Client: The target is a regulator from Sphingomonas sp. AX6, possibly just one domain of it.

Target sequence: MDFNEDMLMSAQAAPNSNQRIPISLVDDDMIVRRKLQLLLHASDYDVRAYAHPDMLLADPASQISACLVSDLNMPAMDGFALLRRLRSGGWSGPAILITSSTDHDLAARAADEGFHAVLKKPLADRVVLAVVRDALAAR

Starting minibinder: MKVRIIIDNKNPELRRKLRRKAEPYVRKLKKRLKKSKRDVRSITLYVTADLDAYVWLYDKGGKRVLVYFPFQ

The two are predicted to dock like this:
């Protein structure tokens, strides 16, 4: 007899596989952006990647994003300003800052700006995935 | 403000060296956090065997900020 999983063993059924968690990713470095997009996609996230923060702000999909992953130093608008703009527009998700910056005040500034985490480059894939998972759990 | 430094390394000589590097970092961070708008009450620095650093900053309300960097 075939094992009958529809005998309500499905009471523990996994979430609908079509409901990938949406993540917004912003980094003006094409190599970093592509690496992170592929990494997060391979972990079953719905990743929308932007080269510029103004493109993210103009995209309505960013309002339903569950998590922001943003570079700090970007032309015209840094990651702190981006998060302030998103917050003023009503977005309330966790934000993760990634950066090569050596600014000694960075941890304090990130705390003041309401970031969930700051990841200093170079980044290991396992660290990125763990921190994203942790940020999503904190929502 | 509570401060905790954890060095996860089997080599005692390396643990001592890493703690000597970690202590001034945490001291400087604590000093800067006293000036921040967010009322941080606790700092935990964890250095892994792979020489990565995780820093947890907890505020008065129990909300957390995580800082990660390679610990050189």
């Amino acid at each position: 007899m075939d094992f009958n999983e529809d005998m309500l063993m499905s009471a523990q059924a996994a979430p609908n596989s079509n409901q990938r968690i949406p993540i917004s990713l912003v980094d003006d470095d094409m190599i970093v952006r592509r690496k992170l997009q592929l990494l997060l996609h391979a972990s079953d996230y719905d990743v929308r990647a932007y080269a510029h923060p103004d493109m993210l702000l103009a995209d309505p999909a960013s309002q339903i994003s569950a998590c922001l992953v943003s570079d700090l130093n970007m032309p015209a608008m840094d990651g702190f300003a981006l998060l302030r703009r998103l917050r003023s527009g009503g977005w309330s998700g966790p934000a993760i800052l990634i950066t090569s910056s050596t600014d000694h005040d960075l941890a304090a500034r990130a705390a003041d700006e309401g970031f969930h985490a700051v990841l200093k480059k170079p980044l290991a894939d396992r660290v990125v995935l763990a921190v994203v998972r942790d940020a999503l759990a904190a929502r | 403000m509570k401060v905790r430094i954890i060095i996860d390394n089997k080599n005692p000589e390396l643990r001592r060296k890493l703690r000597r590097k970690a202590e001034p970092y945490v001291r400087k961070l604590k000093k800067r956090l006293k000036k921040s708008k967010r009322d941080v009450r606790s700092i935990t620095l964890y250095v892994t065997a792979d020489l990565d650093a995780y820093v947890w900053l907890y505020d008065k309300g129990g909300k957390r900020v995580l800082v990660y960097f390679p610990f050189q």

Consultant: Every structure and outcome here is a computed prediction, and none rests on binding measurements.

Client: What does R38M/L57M/L66F do to the starting design?

Consultant: It comes out behind in the prediction. The changes fall in a binder loop and in its third and fourth strands. Neither the start nor this mutant settles reliably on the target, so there are no contacts to explain the difference.

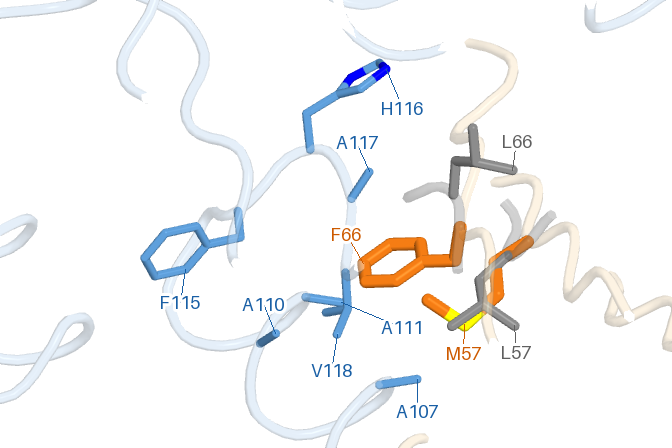
L66F and L57M near target residues including Ala111, Phe115 and Val118, with old side chains in gray, new ones in orange and the target's residues in blue. Dashes in these pictures mark polar contacts in a single prediction; only those that persist from model to model count as bonds in the text.

Client: What about L29G, in the binder's first helix?

Consultant: The prediction puts it behind the start, again without a dependable placement. Glycine tends to loosen a helix, which may be the cost here.

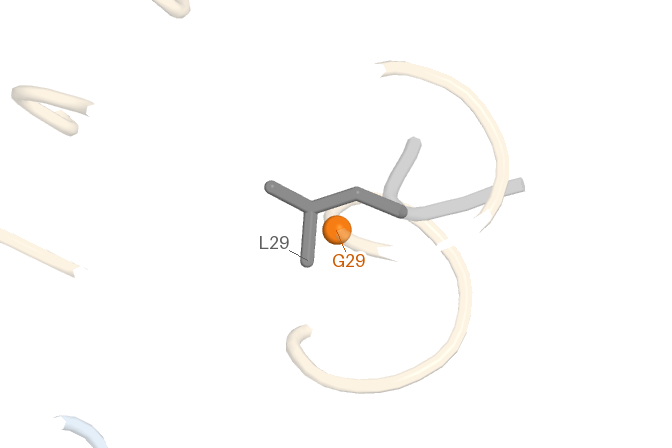
L29G, with the old binder laid onto the new pose and no target residue near enough to draw.

Client: And R32M/S36E/D50N/D52S?

Consultant: This mutant comes out behind as well. It alters the charge at two helix positions, a loop and the third strand, but its placement stays uncertain and no one change can be blamed.

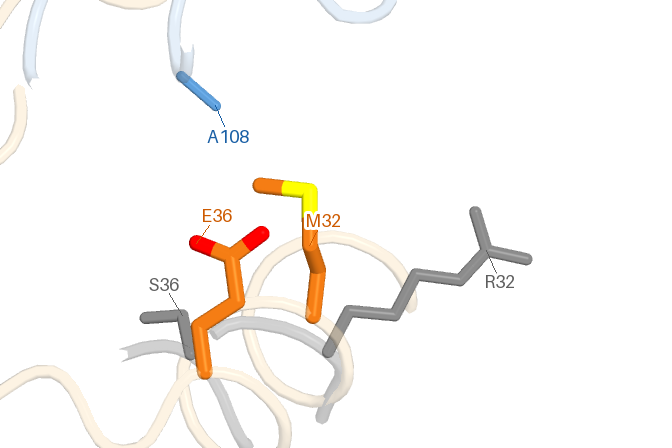
R32M and S36E near target Ala108, with the old binder laid onto the new pose.

Client: How does R32N fare alone?

Consultant: It comes out ahead in the prediction and becomes the baseline. The binder now has a credible position, with its Asn32 hydrogen-bonding to the backbone of target His104 and resting against Asp105. A short, neutral amide may fit beside this target helix more easily than a long arginine.

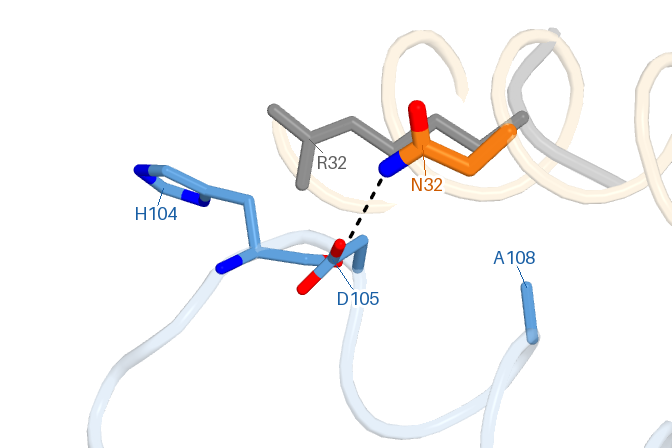
R32N beside target His104, Asp105 and Ala108.

Client: What happens with R38L?

Consultant: It falls far behind the baseline, and the placement becomes uncertain again. In its binder loop, Arg38 lies against target Ala111 and hydrogen-bonds to that residue's backbone, while its own backbone bonds to Asp112. Leucine's side chain cannot donate a hydrogen bond, and at this stage the binder seems to depend on that anchor.

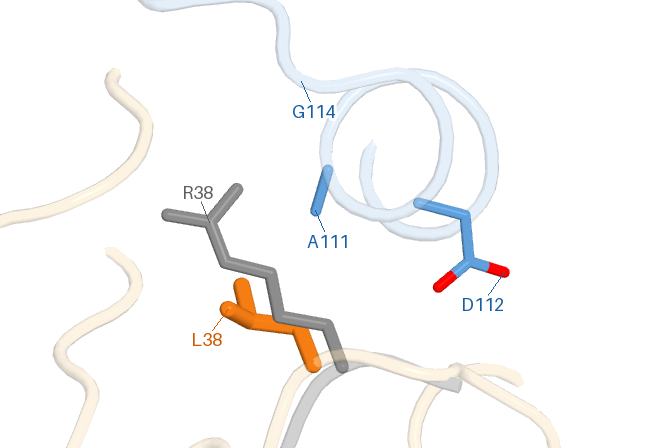
R38L near target Ala111, Asp112 and Gly114.

Client: How about D8E/Y46E/F69W?

Consultant: The prediction leaves it far behind, with no trustworthy arrangement. In the baseline, binder Asp8 has no lasting target contact, Tyr46 grazes target Met1, and Phe69 leans on target Lys120. A new charge on the second strand or a bulkier ring on the fourth could be responsible, but the effects cannot be separated.

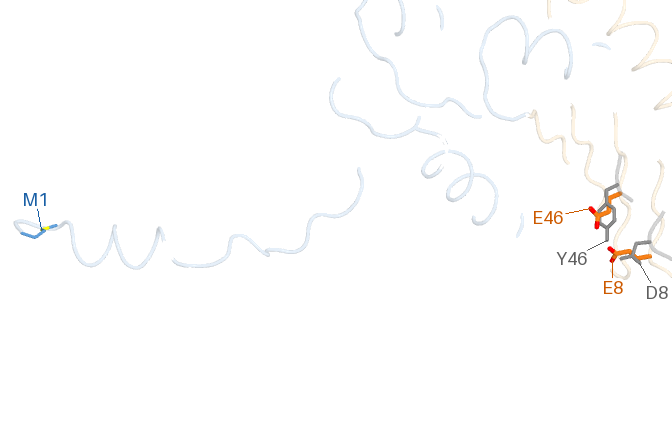
Y46E and D8E, with target Met1.

Client: And Y54L/L57M/Y68E?

Consultant: That also comes out far behind and loses its defined position. Binder Tyr54 and Leu57 only brush the target, whereas Tyr68 pairs its backbone with target Val118 and Lys120 and lays its ring against Leu119, Leu123 and Val127. Putting a charge on that hydrophobic patch is the likeliest problem, though it is not tested alone.

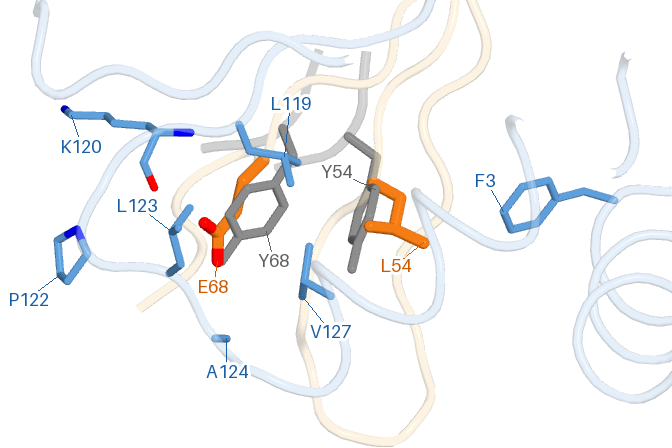
Y68E and Y54L with target residues including Phe3, Leu119, Leu123 and Val127.

Client: What does L33N/S36P/F69L give?

Consultant: A mutant far behind in the prediction, with no reliable placement. All three original residues touch the target: Leu33 meets Ala108, Ser36 hydrogen-bonds to Asp112, and Phe69 meets Lys120. Asparagine makes a greasy contact polar, proline can distort the helix, and leucine removes a ring, so any of them could contribute.

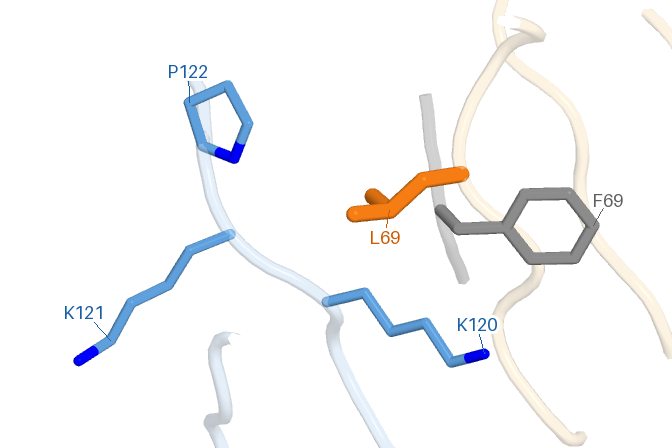
F69L near target Lys120, Lys121 and Pro122, with the mutant laid onto the earlier design's pose.

Client: What if the only change is Y68W?

Consultant: It comes out about level, so the baseline keeps tyrosine. Tryptophan preserves the backbone pairing and the hydrophobic contacts and also reaches target Ala124, while binder Trp56 loses touch with target Phe3. The patch appears to accept a larger ring without rewarding it.

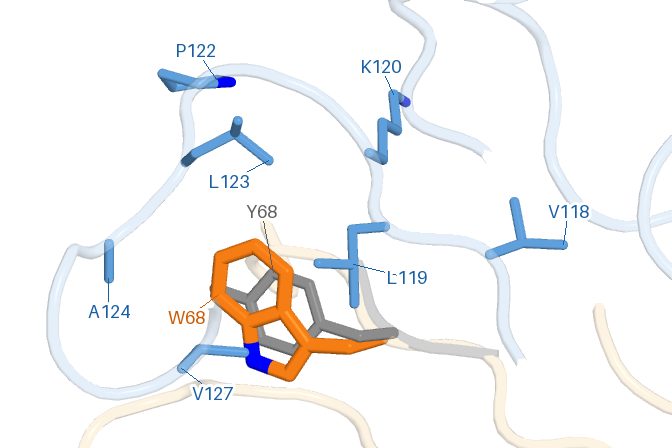
Y68W among target residues including Leu119, Leu123, Ala124 and Val127.

Client: How does I6E/S36R/D59F/F69M do?

Consultant: It comes out far ahead in the prediction, and all four changes enter the baseline. Where binder Ser36 has a hydrogen bond to target Asp112, Arg36 forms salt bridges with Asp105 and Asp112 and lies along Ala108 and Arg109, despite the latter's like charge. Binder Phe59 gains a contact with Ala111, Met69 keeps the one with Lys120, and position 6 stays out of the interface.

Nearby, binder Arg38 also forms a salt bridge with Asp112, and Leu29 reaches Ala108, although the backbones of binder Lys37 and Arg38 let go of Asp112. Matching the helix's acidic residues is a plausible reason for the gain, but the credit belongs to the set.

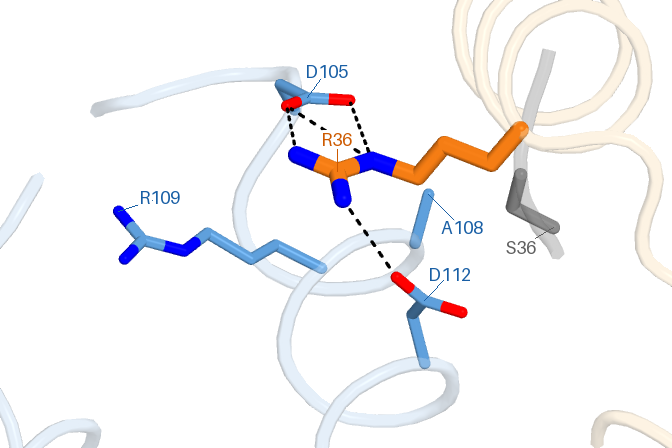
S36R with target Asp105, Ala108, Arg109 and Asp112.

Client: What about Y25M?

Consultant: This one ends up behind, and the binder shifts. Its Tyr25 only skims target His104 and Ala107, but methionine makes no lasting contact at all. Binder Lys28 and Asn32 lose their hold on His104, and Leu29 leaves Ala108. New contacts from Arg36 and Tyr54 apparently fail to compensate, suggesting that the ring helps seat the binder's helix.

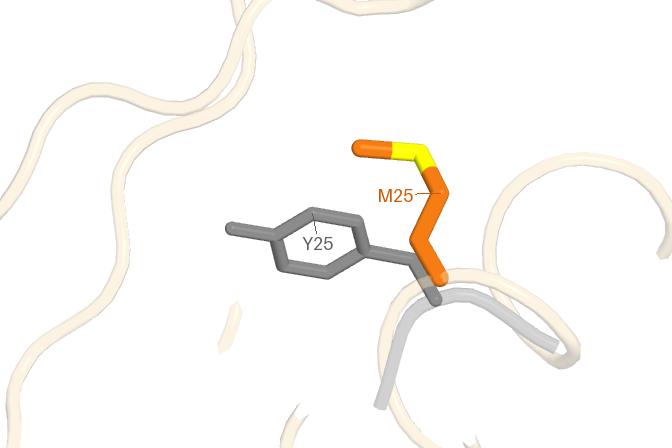
Y25M, with the old binder laid onto the new pose and no target residue within drawing range.

Client: And Y54V, on the third strand?

Consultant: The prediction has it roughly even with the baseline, which stays. Valine gives up a glancing contact with target Val127, and binder Tyr68 loses Leu119. The ring at 54 seems dispensable in this design.

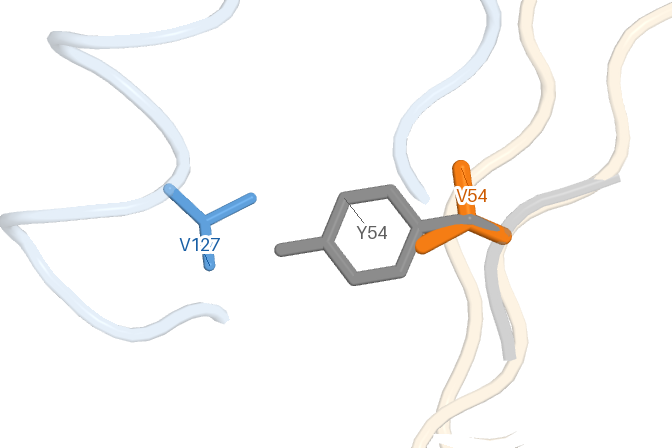
Y54V near target Val127.

Client: Is Y54H any different?

Consultant: Yes, it comes out behind. Histidine also loses Val127, and binder Arg38 drops its hydrogen bond to the backbone of target Ala111. Since valine is tolerated, the missing Val127 contact cannot be the whole explanation. A more polar ring may suit these surroundings less well.

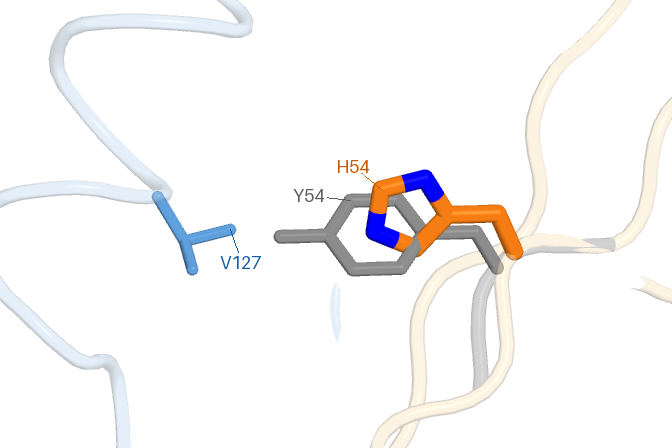
Y54H near target Val127.

Client: What does V65F do?

Consultant: It moves ahead in the prediction and is carried forward. On the binder's fourth strand, Val65 reaches only target Ala111. Phenylalanine spreads across Ala107, Ala110, Ala111, Phe115, His116, Ala117 and Val118, between the target's helix and strand. The small alanines probably leave room that a ring fills better than valine. That seems to outweigh losing binder Asn32's bond to the His104 backbone and Val67's contact with Ala107.

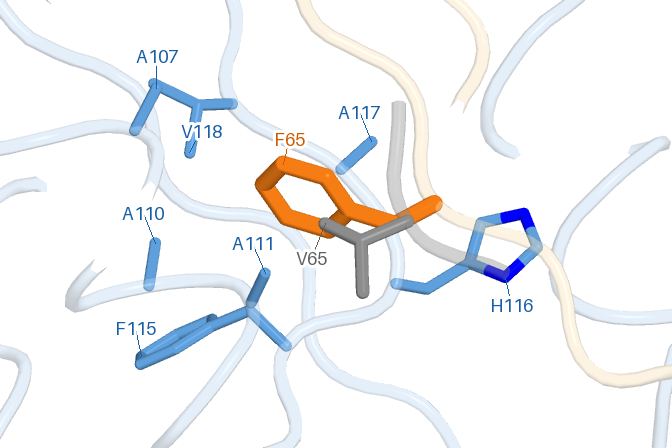
V65F among target Ala107, Ala110, Ala111 and Phe115 through Val118.

Client: How about Y68I?

Consultant: Isoleucine comes out behind. It keeps the backbone pairing and touches target Leu119 and Val127, but misses Leu123. Binder Tyr25 also loses its contacts with target Thr102 and Asp103, and new salt bridges from Arg36 to Asp105 and Asp50 to Arg126 do not rescue the mutant. With tryptophan tolerated, the reach of an aromatic ring appears to matter here.

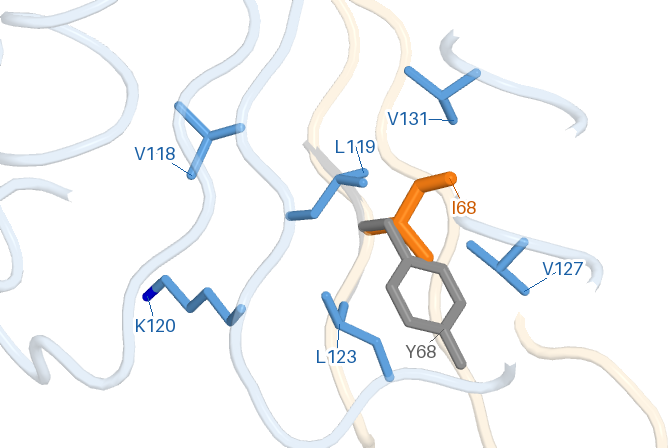
Y68I with target residues including Leu119, Leu123 and Val127.

Client: And T44S?

Consultant: The prediction is essentially unchanged, so threonine stays. Neither residue holds a steady target contact from this spot on the second strand, so the missing methyl group probably matters little.

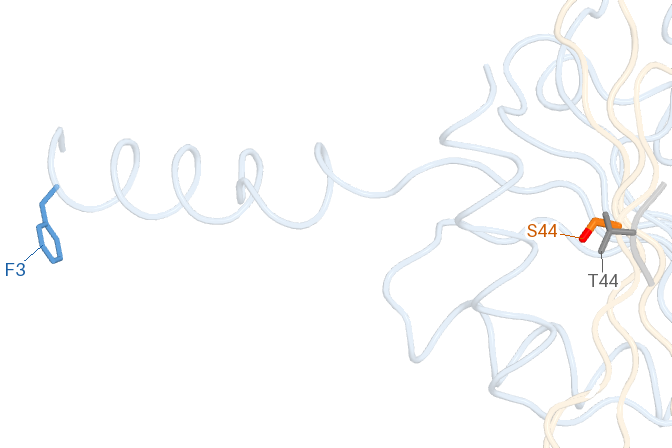
T44S near target Phe3.

Client: What comes of R38L/D50R/D52E?

Consultant: It comes out ahead and becomes the baseline. Binder Asp50 only grazes target Arg126, and Asp52 has no steady partner. Now Arg50 forms a salt bridge with target Glu5, and Glu52 forms one with Arg126. Each also sits near a like charge, but the binder presents a complementary pair to the target's pair. Leu38 gives up arginine's hydrogen bonds and salt bridge and rests on Ala111 and Asp112, while binder Leu29 trades Ala107 for His104.

Earlier, R38L alone falls far behind. Perhaps Arg36, now paired with Asp112, and the other added contacts make the old anchor unnecessary. That does not show that leucine itself helps.

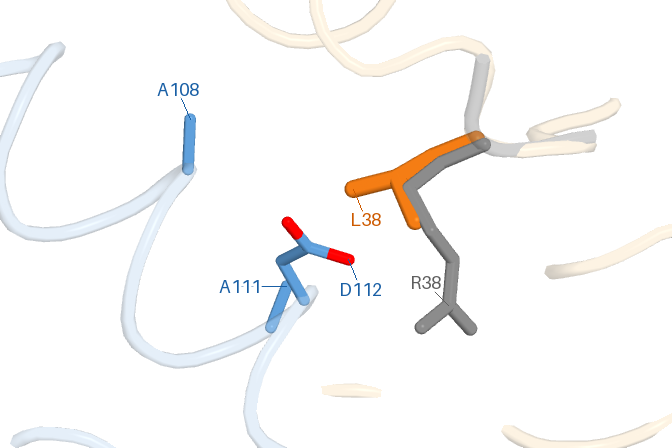
R38L beside target Ala108, Ala111 and Asp112.

Client: What about N11D?

Consultant: It finishes about level in the prediction and is not kept. This binder loop position has no lasting target contact with either residue. Binder Trp56 loses target Phe3, at little apparent cost.

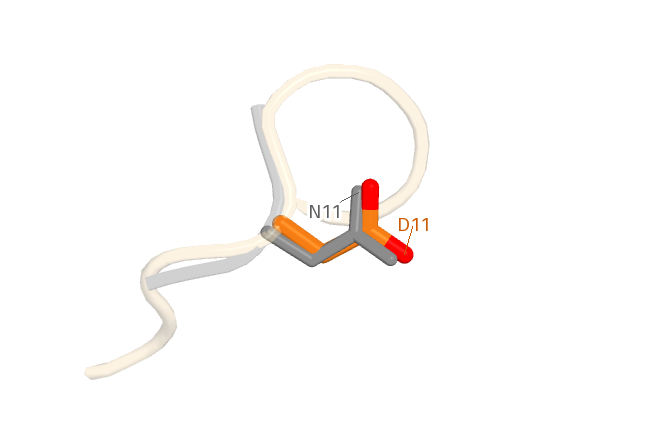
N11D, with no target residue close enough to draw.

Client: And K21M/K28T/A49P?

Consultant: Neither ahead nor behind to any real degree, so the baseline stands. Binder positions 21 and 49 stay clear of the target, and Thr28 touches target His104 more lightly than lysine does. Binder Tyr25 loses Thr102, Asp103 and His104, while Asn32 gains contacts with His104 and Asp105, and Arg36 bridges to Asp105. These exchanges may roughly cancel.

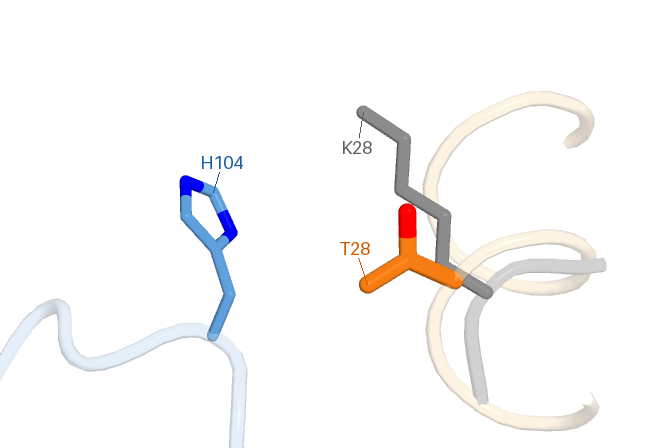
K28T beside target His104.

Client: Which design is best overall?

Consultant: The one carrying I6E/R32N/S36R/R38L/D50R/D52E/D59F/V65F/F69M. It comes out far ahead of the start in the prediction, with a confidently modelled interface.

Final sequence: MKVRIEIDNKNPELRRKLRRKAEPYVRKLKKNLKKRKLDVRSITLYVTARLEAYVWLYFKGGKRFLVYMPFQ

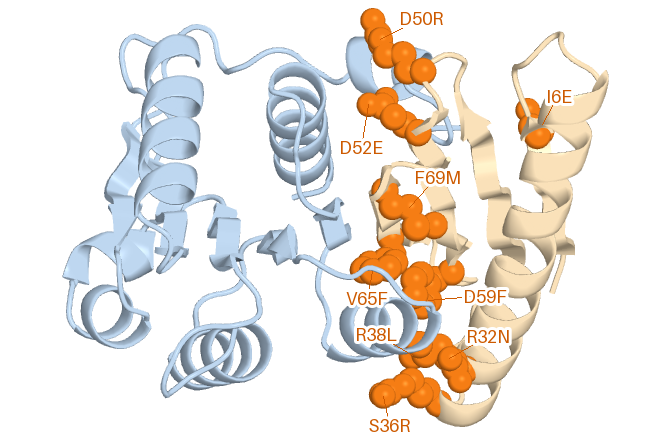
The whole final complex, with the target in pale blue, the binder in pale orange and side chains that differ from the start as orange spheres.

Client: So what does this target want from a binder?

Consultant: The predictions favor a binder strand that pairs with the target's backbone, here through Leu66 and Tyr68 against target His116, Val118 and Lys120. That strand does best with aromatic side chains: phenylalanine at 65 for the alanine-lined hollow, and tyrosine or tryptophan at 68 for target Leu119, Leu123 and Val127.

Along the target helix from His104 to Asp112, they favor binder tyrosine at 25, a short amide at 32 and leucines at 29 and 33 against Ala108. Arginine at 36 facing Asp112, and Arg50 and Glu52 facing target Glu5 and Arg126, look favorable too, though each arrives with other changes. The binder's sheet also covers the target's N-terminal segment, with Trp56 against Phe3 and Leu8, and binder Arg64 pairs with target Asp134.

They argue against methionine at 25, glycine at 29, histidine at 54, isoleucine at 68, and removing Arg38 before other contacts secure the binder. On the less direct evidence of combined changes, they also disfavor proline at 36 and a charge at 68.